Our target was FliS, a flagellar protein from an unclassified member of the Planctomycetota. The site was a helical surface where hydrophobic side chains lay among charged ones.

This was the target sequence: MSSKNPVAAYQETSLESAPPIKIVRLLYQSAIRRMEQARRLELPAQVAAFNEAIAKSDAIVTELRFSLDHSHSPDLCQRLEGLYLFVEERLGLAMGERNGEHLLPALTVMRTLLDAWEQVELQVGQAA

And this was the starting nanobody, numbered sequentially rather than by an antibody scheme: QVQLQESGGGLVMTGGSLRLSCAVSGRILAIFGMAWFRQAPGKEREFVSGMRWSGPSTYSADSVKDRFTISRDKTKNTVYLQMNSLKPEDTAVYYCAANIDDDLDGFRSPSDINYWGQGTQVTVSS

Modelled complex:
Amino acid sequence: MSSKNPVAAYQETSLESAPPIKIVRLLYQSAIRRMEQARRLELPAQVAAFNEAIAKSDAIVTELRFSLDHSHSPDLCQRLEGLYLFVEERLGLAMGERNGEHLLPALTVMRTLLDAWEQVELQVGQAA
Amino acid sequence: QVQLQESGGGLVMTGGSLRLSCAVSGRILAIFGMAWFRQAPGKEREFVSGMRWSGPSTYSADSVKDRFTISRDKTKNTVYLQMNSLKPEDTAVYYCAANIDDDLDGFRSPSDINYWGQGTQVTVSS
Repeated sequence: MSSKNPVAAYQETSLESAPPIKIVRLLYQSAIRRMEQARRLELPAQVAAFNEAIAKSDAIVTELRFSLDHSHSPDLCQRLEGLYLFVEERLGLAMGERNGEHLLPALTVMRTLLDAWEQVELQVGQAA
Repeated sequence: QVQLQESGGGLVMTGGSLRLSCAVSGRILAIFGMAWFRQAPGKEREFVSGMRWSGPSTYSADSVKDRFTISRDKTKNTVYLQMNSLKPEDTAVYYCAANIDDDLDGFRSPSDINYWGQGTQVTVSS
């Protein structure tokens, strides 16, 4: 048995719904895109668009954190939870200080995790 | 985690009206795109109507755009499909659908949908 299946950190949905690993990948991609959008906006002229992009990314990361199923992979979920809380903190700082530079460490974390999830998704698809 | 549960289906006469409900659970509703699909016997599941959770704008398939209206109630976390002037060809299982990112173009194909409900049967008789 492989040591840990990261997909087990997130529960299954209905039979016809997209697999959890695909849902996680899509959420990561969306959060990253919105943070990247926020960093490209000119402040203060585009502060409304900046706040909207950050708020949507924050909602995604919060959903990822609250959707963790600690009963199946408690050590992995605890580590993921800590990383998500770090990202949420950076999102809050960026909005509160109107400064997209706070997003760079959050983007590094999210991009690193996305690459790991994409590798898992390829392996699950090949094993199926 | 997102769950969708449809209700309100049933038998209705041609020319009648019916309102479907879809209870939505989940934390990130503000970024959802919501839609209704339907599947008639022997046919593929097809798009009916959709909207962003955050905005009031809606879009509907040409075959229903004058008769069906999608809406939502943010306080009840519920999406509705008001179906008027029903015809026998509207007979189908109706499914609530959701996509996580409302900026996606994925509401036109069933294969691009992130979440599905269980479906509710609508039967229109003469």

Every structure and outcome here came from computer prediction, and nothing was measured at the bench.

At the start, the binder's CDR1 laid Arg27 against the target's Glu63 and Phe66, and Ile31 against Lys56 and Ile60. CDR3 covered the target's Ile23 and Leu27 and formed salt bridges with Arg33, Arg34 and Lys56. All mutations were in the binder.

The Ile31Asp variant was predicted to be a weaker binder than the starting design, and it could not be placed reliably. Aspartate might have paired with the target's Lys56, but it probably made a poor substitute for isoleucine against the hydrophobic Ile60.

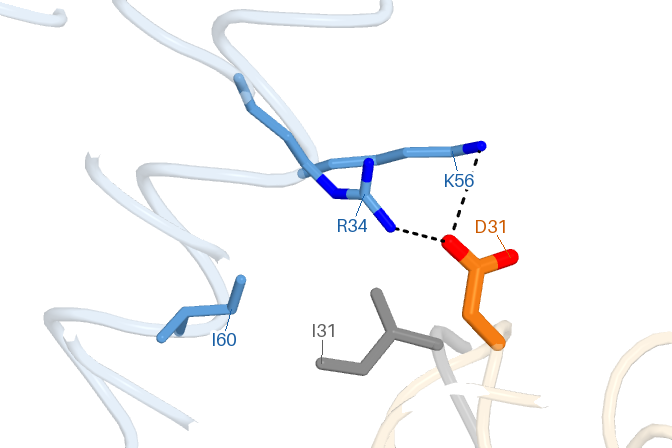
Ile31Asp near the target's Lys56 and Ile60, with the old side chain gray, the new one orange and target residues blue. The close-ups each come from a single predicted structure, whose polar contacts are dashed; the discussion ignores those that don't recur across predictions.

Tyr115Pro, in CDR3, was a predicted regression, with no dependable binding position. The tyrosine had rested on the target's Ile23. Proline lacks that broad ring and constrains the backbone, and either could have mattered.

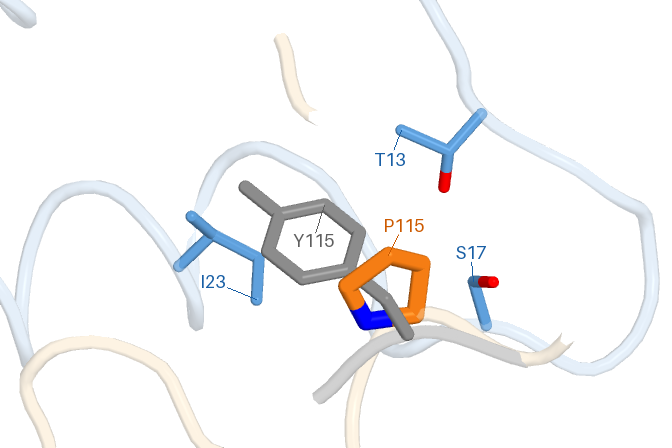
Tyr115Pro, laid onto the earlier pose, with the target's Ser17 and Ile23.

For Ile28Leu, Ile100Val and Asp101Lys together, the computed outcome was a loss, and the complex became uncertain. Ile28 had made no lasting contact, while Ile100 had touched the target's Ile23 and Leu27. Asp101 had hydrogen-bonded to the target's Ser30 and paired with Arg33 and Arg34. Putting lysine beside two arginines was a plausible culprit, though this mutant could not separate the three mutations.

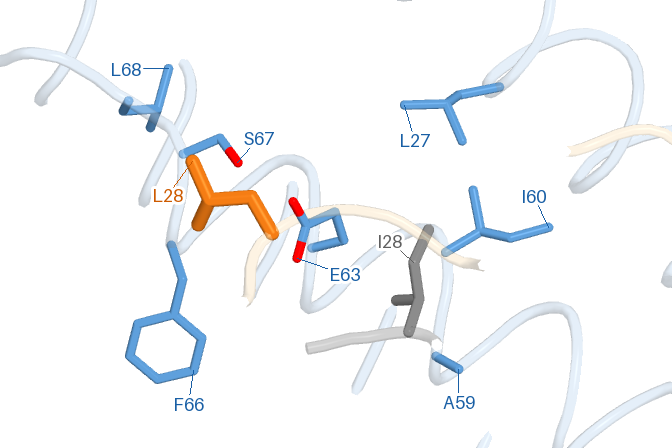
Ile28Leu, laid onto the earlier pose, with target residues including Ile60, Glu63 and Phe66.

The mutant combining Arg27Ser, Asp102Tyr and Asn114Ser was predicted to bind more weakly, without a settled orientation. Arg27 had leaned on the target's Glu63 and Phe66, Asp102 had paired with Lys56, and Asn114 had touched Ile23 while bonding backbone to backbone with Ala18. Shorter side chains or the missing charge could have been responsible.

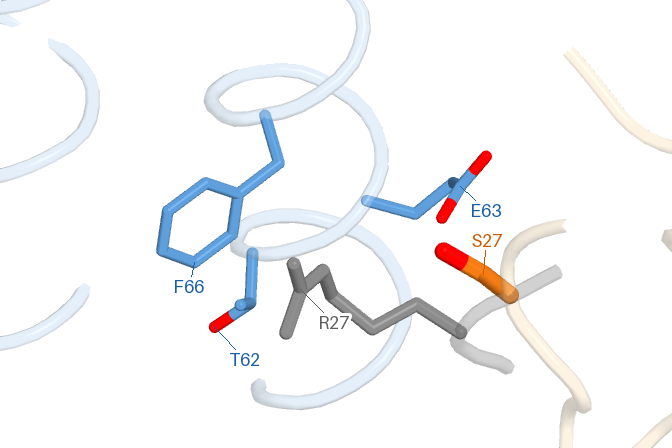
Arg27Ser, laid onto the earlier pose, with the target's Thr62, Glu63 and Phe66.

Ile28Arg with Asp102Lys and Asp103Tyr was a modelled step back, again with no trustworthy placement. Ile28 had lacked a regular partner, and Asp103 had only grazed the target's Arg34. Asp102's salt bridge to the target's Lys56 was no longer possible, and I would suspect the swing toward positive charge at a basic patch.

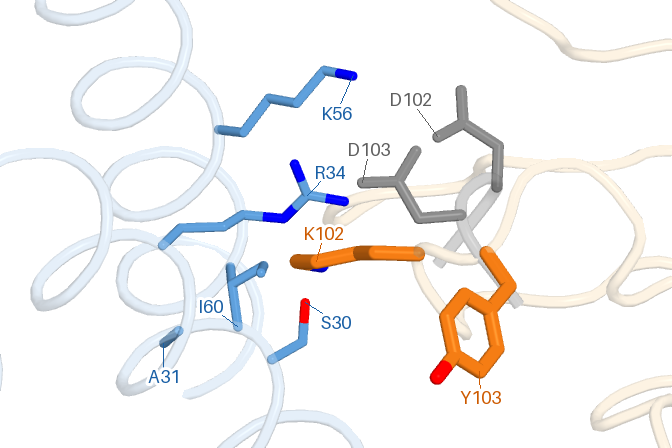
Asp102Lys and Asp103Tyr, laid onto the earlier pose, with the target's Arg34, Lys56 and Ile60.

The predicted effect of Leu104Tyr on engagement was a loss, leaving the arrangement unresolved. This CDR3 leucine had not held any target residue, so the contacts offered no explanation.

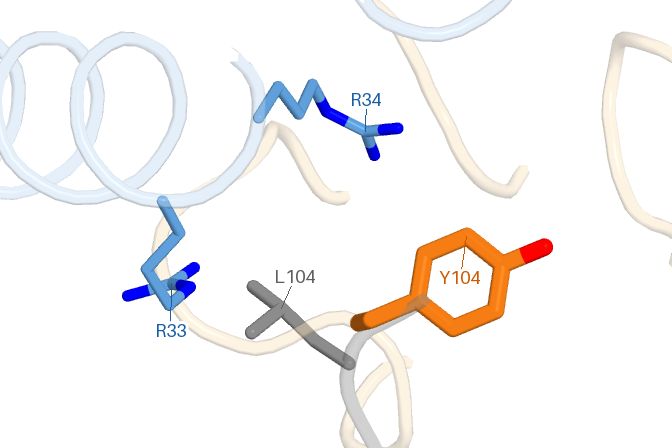
Leu104Tyr, laid onto the earlier pose, with the target's Arg33 and Arg34.

The Leu104Val variant was also computed to be weaker, with its placement in doubt. Since both a larger and a smaller residue fared worse, leucine may have supported the loop's own shape.

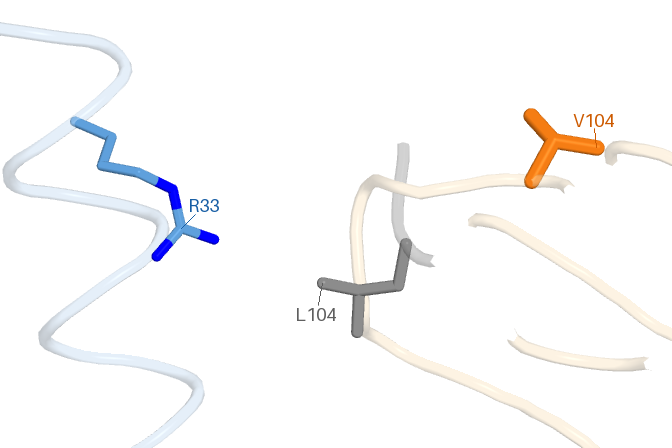
Leu104Val, laid onto the earlier pose, with the target's Arg33.

Ile113Val, further along CDR3, was a predicted regression that yielded no convincing complex. Ile113 had no consistent target contact, so the cost of one methyl group may have arisen within the nanobody. The starting design was still the best design so far.

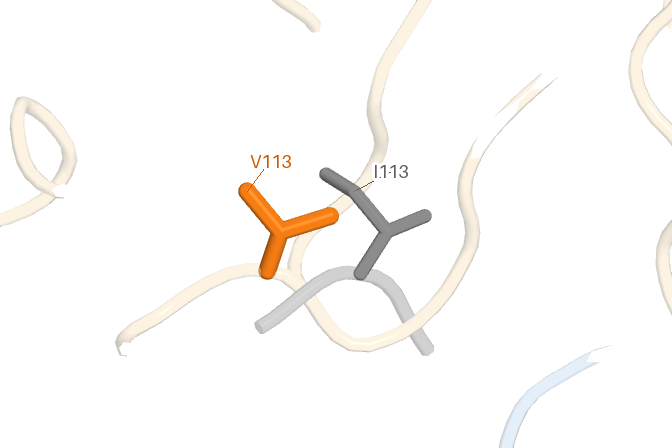
Ile113Val, with no target residue close enough to be drawn.

For Ile100Val alone, the predicted outcome was an improvement, and it became the best design so far. Isoleucine had touched the target's Ile23 and Leu27, whereas valine kept only Leu27. A smaller hydrophobic residue perhaps let CDR3 seat more comfortably. This also suggested that the earlier triple mutant containing it had suffered from its other mutations.

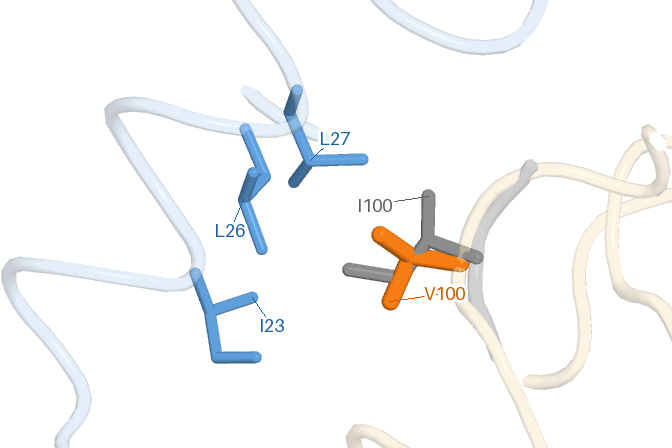
Ile100Val with the target's Ile23, Leu26 and Leu27.

Adding Ile28Thr, Ser111Asp and Asn114Ala gave a far stronger predicted binder than the best design so far, and all three were carried forward. Thr28, like the isoleucine, made no persistent contact. Asp111 gained a backbone hydrogen bond with the target's Lys22, where serine had had no partner. Ala114 kept the backbone bond to the target's Ala18 but gave up touching Ile23.

The whole binder also shifted. Its Arg27 gained a hydrogen bond to the target's Ser67, and its Ala30 settled against Ile60 and Glu63. Meanwhile, its Ile31 left the target's Ile60, and its Trp116 lost a bond to Ser17. The benefit may have come from this reseating, but no single mutation could be credited.

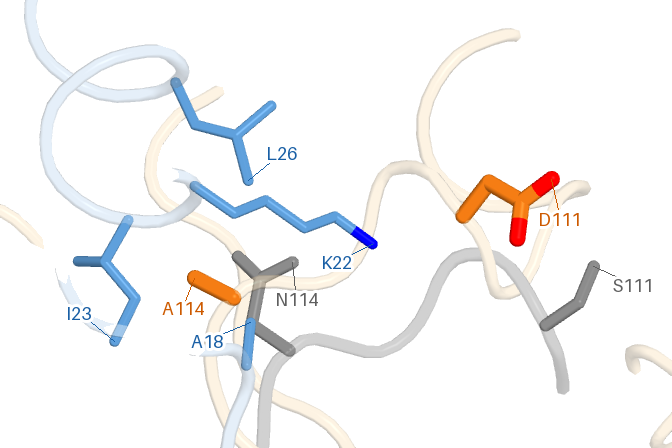
Asn114Ala and Ser111Asp with the target's Ala18, Lys22, Ile23 and Leu26.

Asp103Val was a computed regression from the new best design so far. Aspartate had merely brushed the target's Arg33, and valine made no steady contact. Further away, the binder's Ala114 lost its bond to the target's Ala18, and Trp116 came off Glu16. Removing an acid near a basic patch may have unsettled the loop.

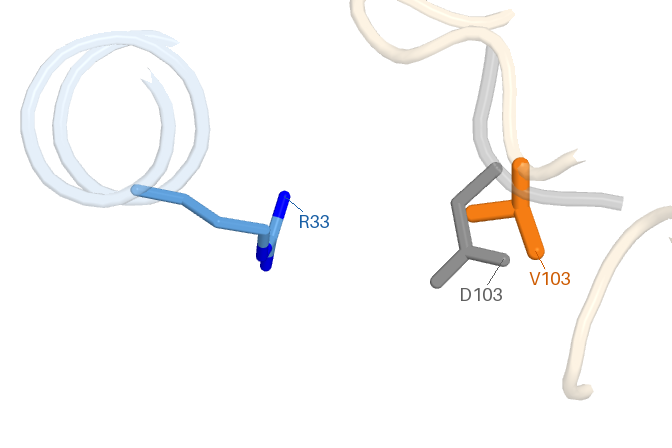
Asp103Val with the target's Arg33.

The predicted outcome of reverting with Val100Ile was a large loss. In the shifted pose, valine had nestled against the target's Leu26 and Leu27, with a backbone hydrogen bond to Ser30. Isoleucine touched Leu27 and Ser30 but lost Leu26 and that bond. The binder's Asp101 also stopped resting on Ser30, its Asp102 approached the like-charged Glu52, and its Ala114 and Trp116 lost their holds on Ala18 and Glu16. One extra methyl group apparently crowded the loop.

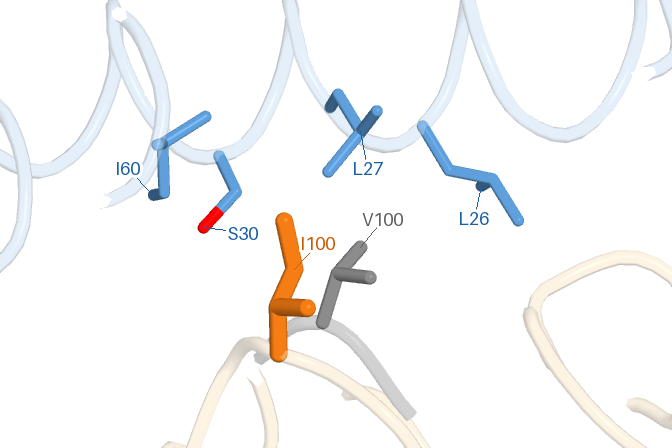
Val100Ile with the target's Leu26, Leu27 and Ser30.

The Ala114Tyr variant was predicted to be a much weaker binder, and no credible pose emerged. Alanine had bonded to the target's Ala18 through its backbone. That close approach had accommodated asparagine too, but probably left no room for an aromatic ring.

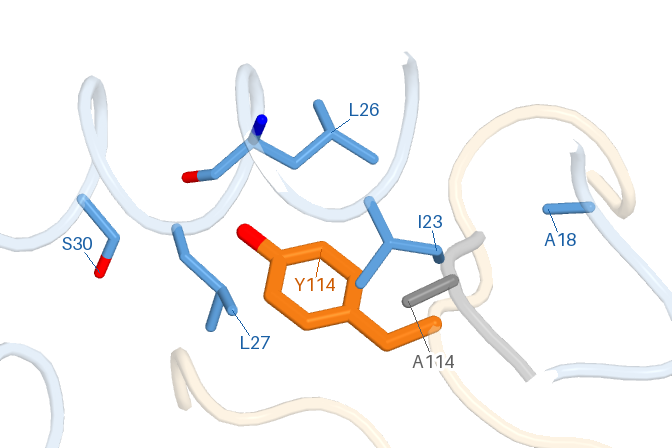
Ala114Tyr with target residues including Ala18, Ile23 and Leu26.

Gly106Arg, in CDR3, was a predicted improvement on the best design so far and was kept. Glycine had made no regular contact, while arginine lay against the target's Arg33 despite their like charges. The binder's Asp102 also pressed against the target's Lys56, though Trp116 left Glu16. Arginines can stack, and the added contact may have outweighed repulsion, especially with binder aspartates nearby.

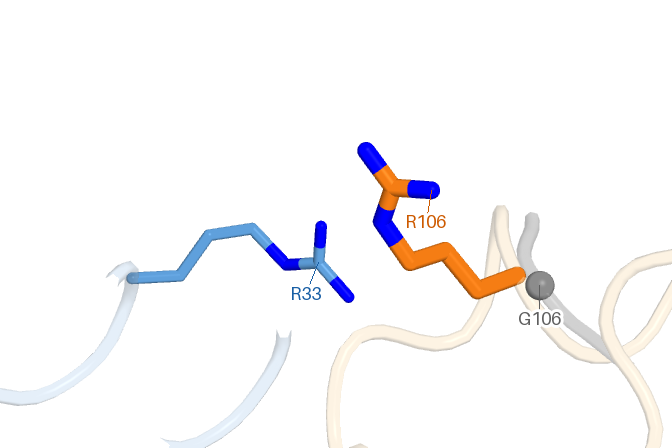
Gly106Arg with the target's Arg33.

For Arg108Lys, the computed outcome was essentially no change, and it was not kept. Neither side chain engaged the target steadily, and the swap preserved the charge.

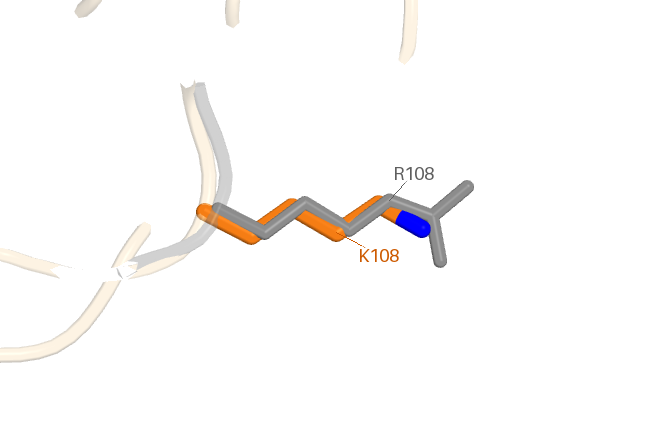
Arg108Lys, with no target residue close enough to be drawn.

The best design overall therefore carried Ile28Thr, Ile100Val, Gly106Arg, Ser111Asp and Asn114Ala. It had a confidently modelled interface and was predicted to bind far better than the start.

Here is its sequence: QVQLQESGGGLVMTGGSLRLSCAVSGRTLAIFGMAWFRQAPGKEREFVSGMRWSGPSTYSADSVKDRFTISRDKTKNTVYLQMNSLKPEDTAVYYCAANVDDDLDRFRSPDDIAYWGQGTQVTVSS

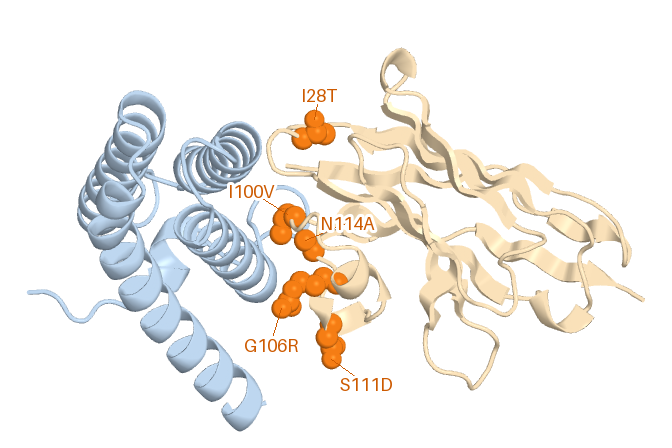
The final complex, with the target pale blue, the binder pale orange and the changed side chains as orange spheres.

So what did this target want? The predictions favored a compact hydrophobic residue at binder position 100, valine over isoleucine, against the target's Leu26 and Leu27. They favored keeping Asp101 and Asp102 facing the target's Arg33, Arg34 and Lys56, with Arg106 alongside Arg33. The end of CDR3 offered backbone hydrogen bonds to the target's Lys22 from positions 110, 111 and 113, while a small Ala114 and an aromatic Tyr115 covered Ile23.

In CDR1, the favored design used the long, basic Arg27 to reach the target's Glu63, Phe66 and Ser67. The binder's hydrophobic Leu29, Ala30 and Phe32 covered the neighboring surface around Ala59 and Ile60.

The predictions argued against aspartate at binder position 31, tyrosine at 114, proline at 115 and valine at 103. Lysine at 101 or 102 also looked unfavorable, though each was tried only alongside other mutations. Finally, they favored preserving the binder's Leu104 and Ile113, where even conservative changes were costly despite the lack of steady target contacts when they were tested.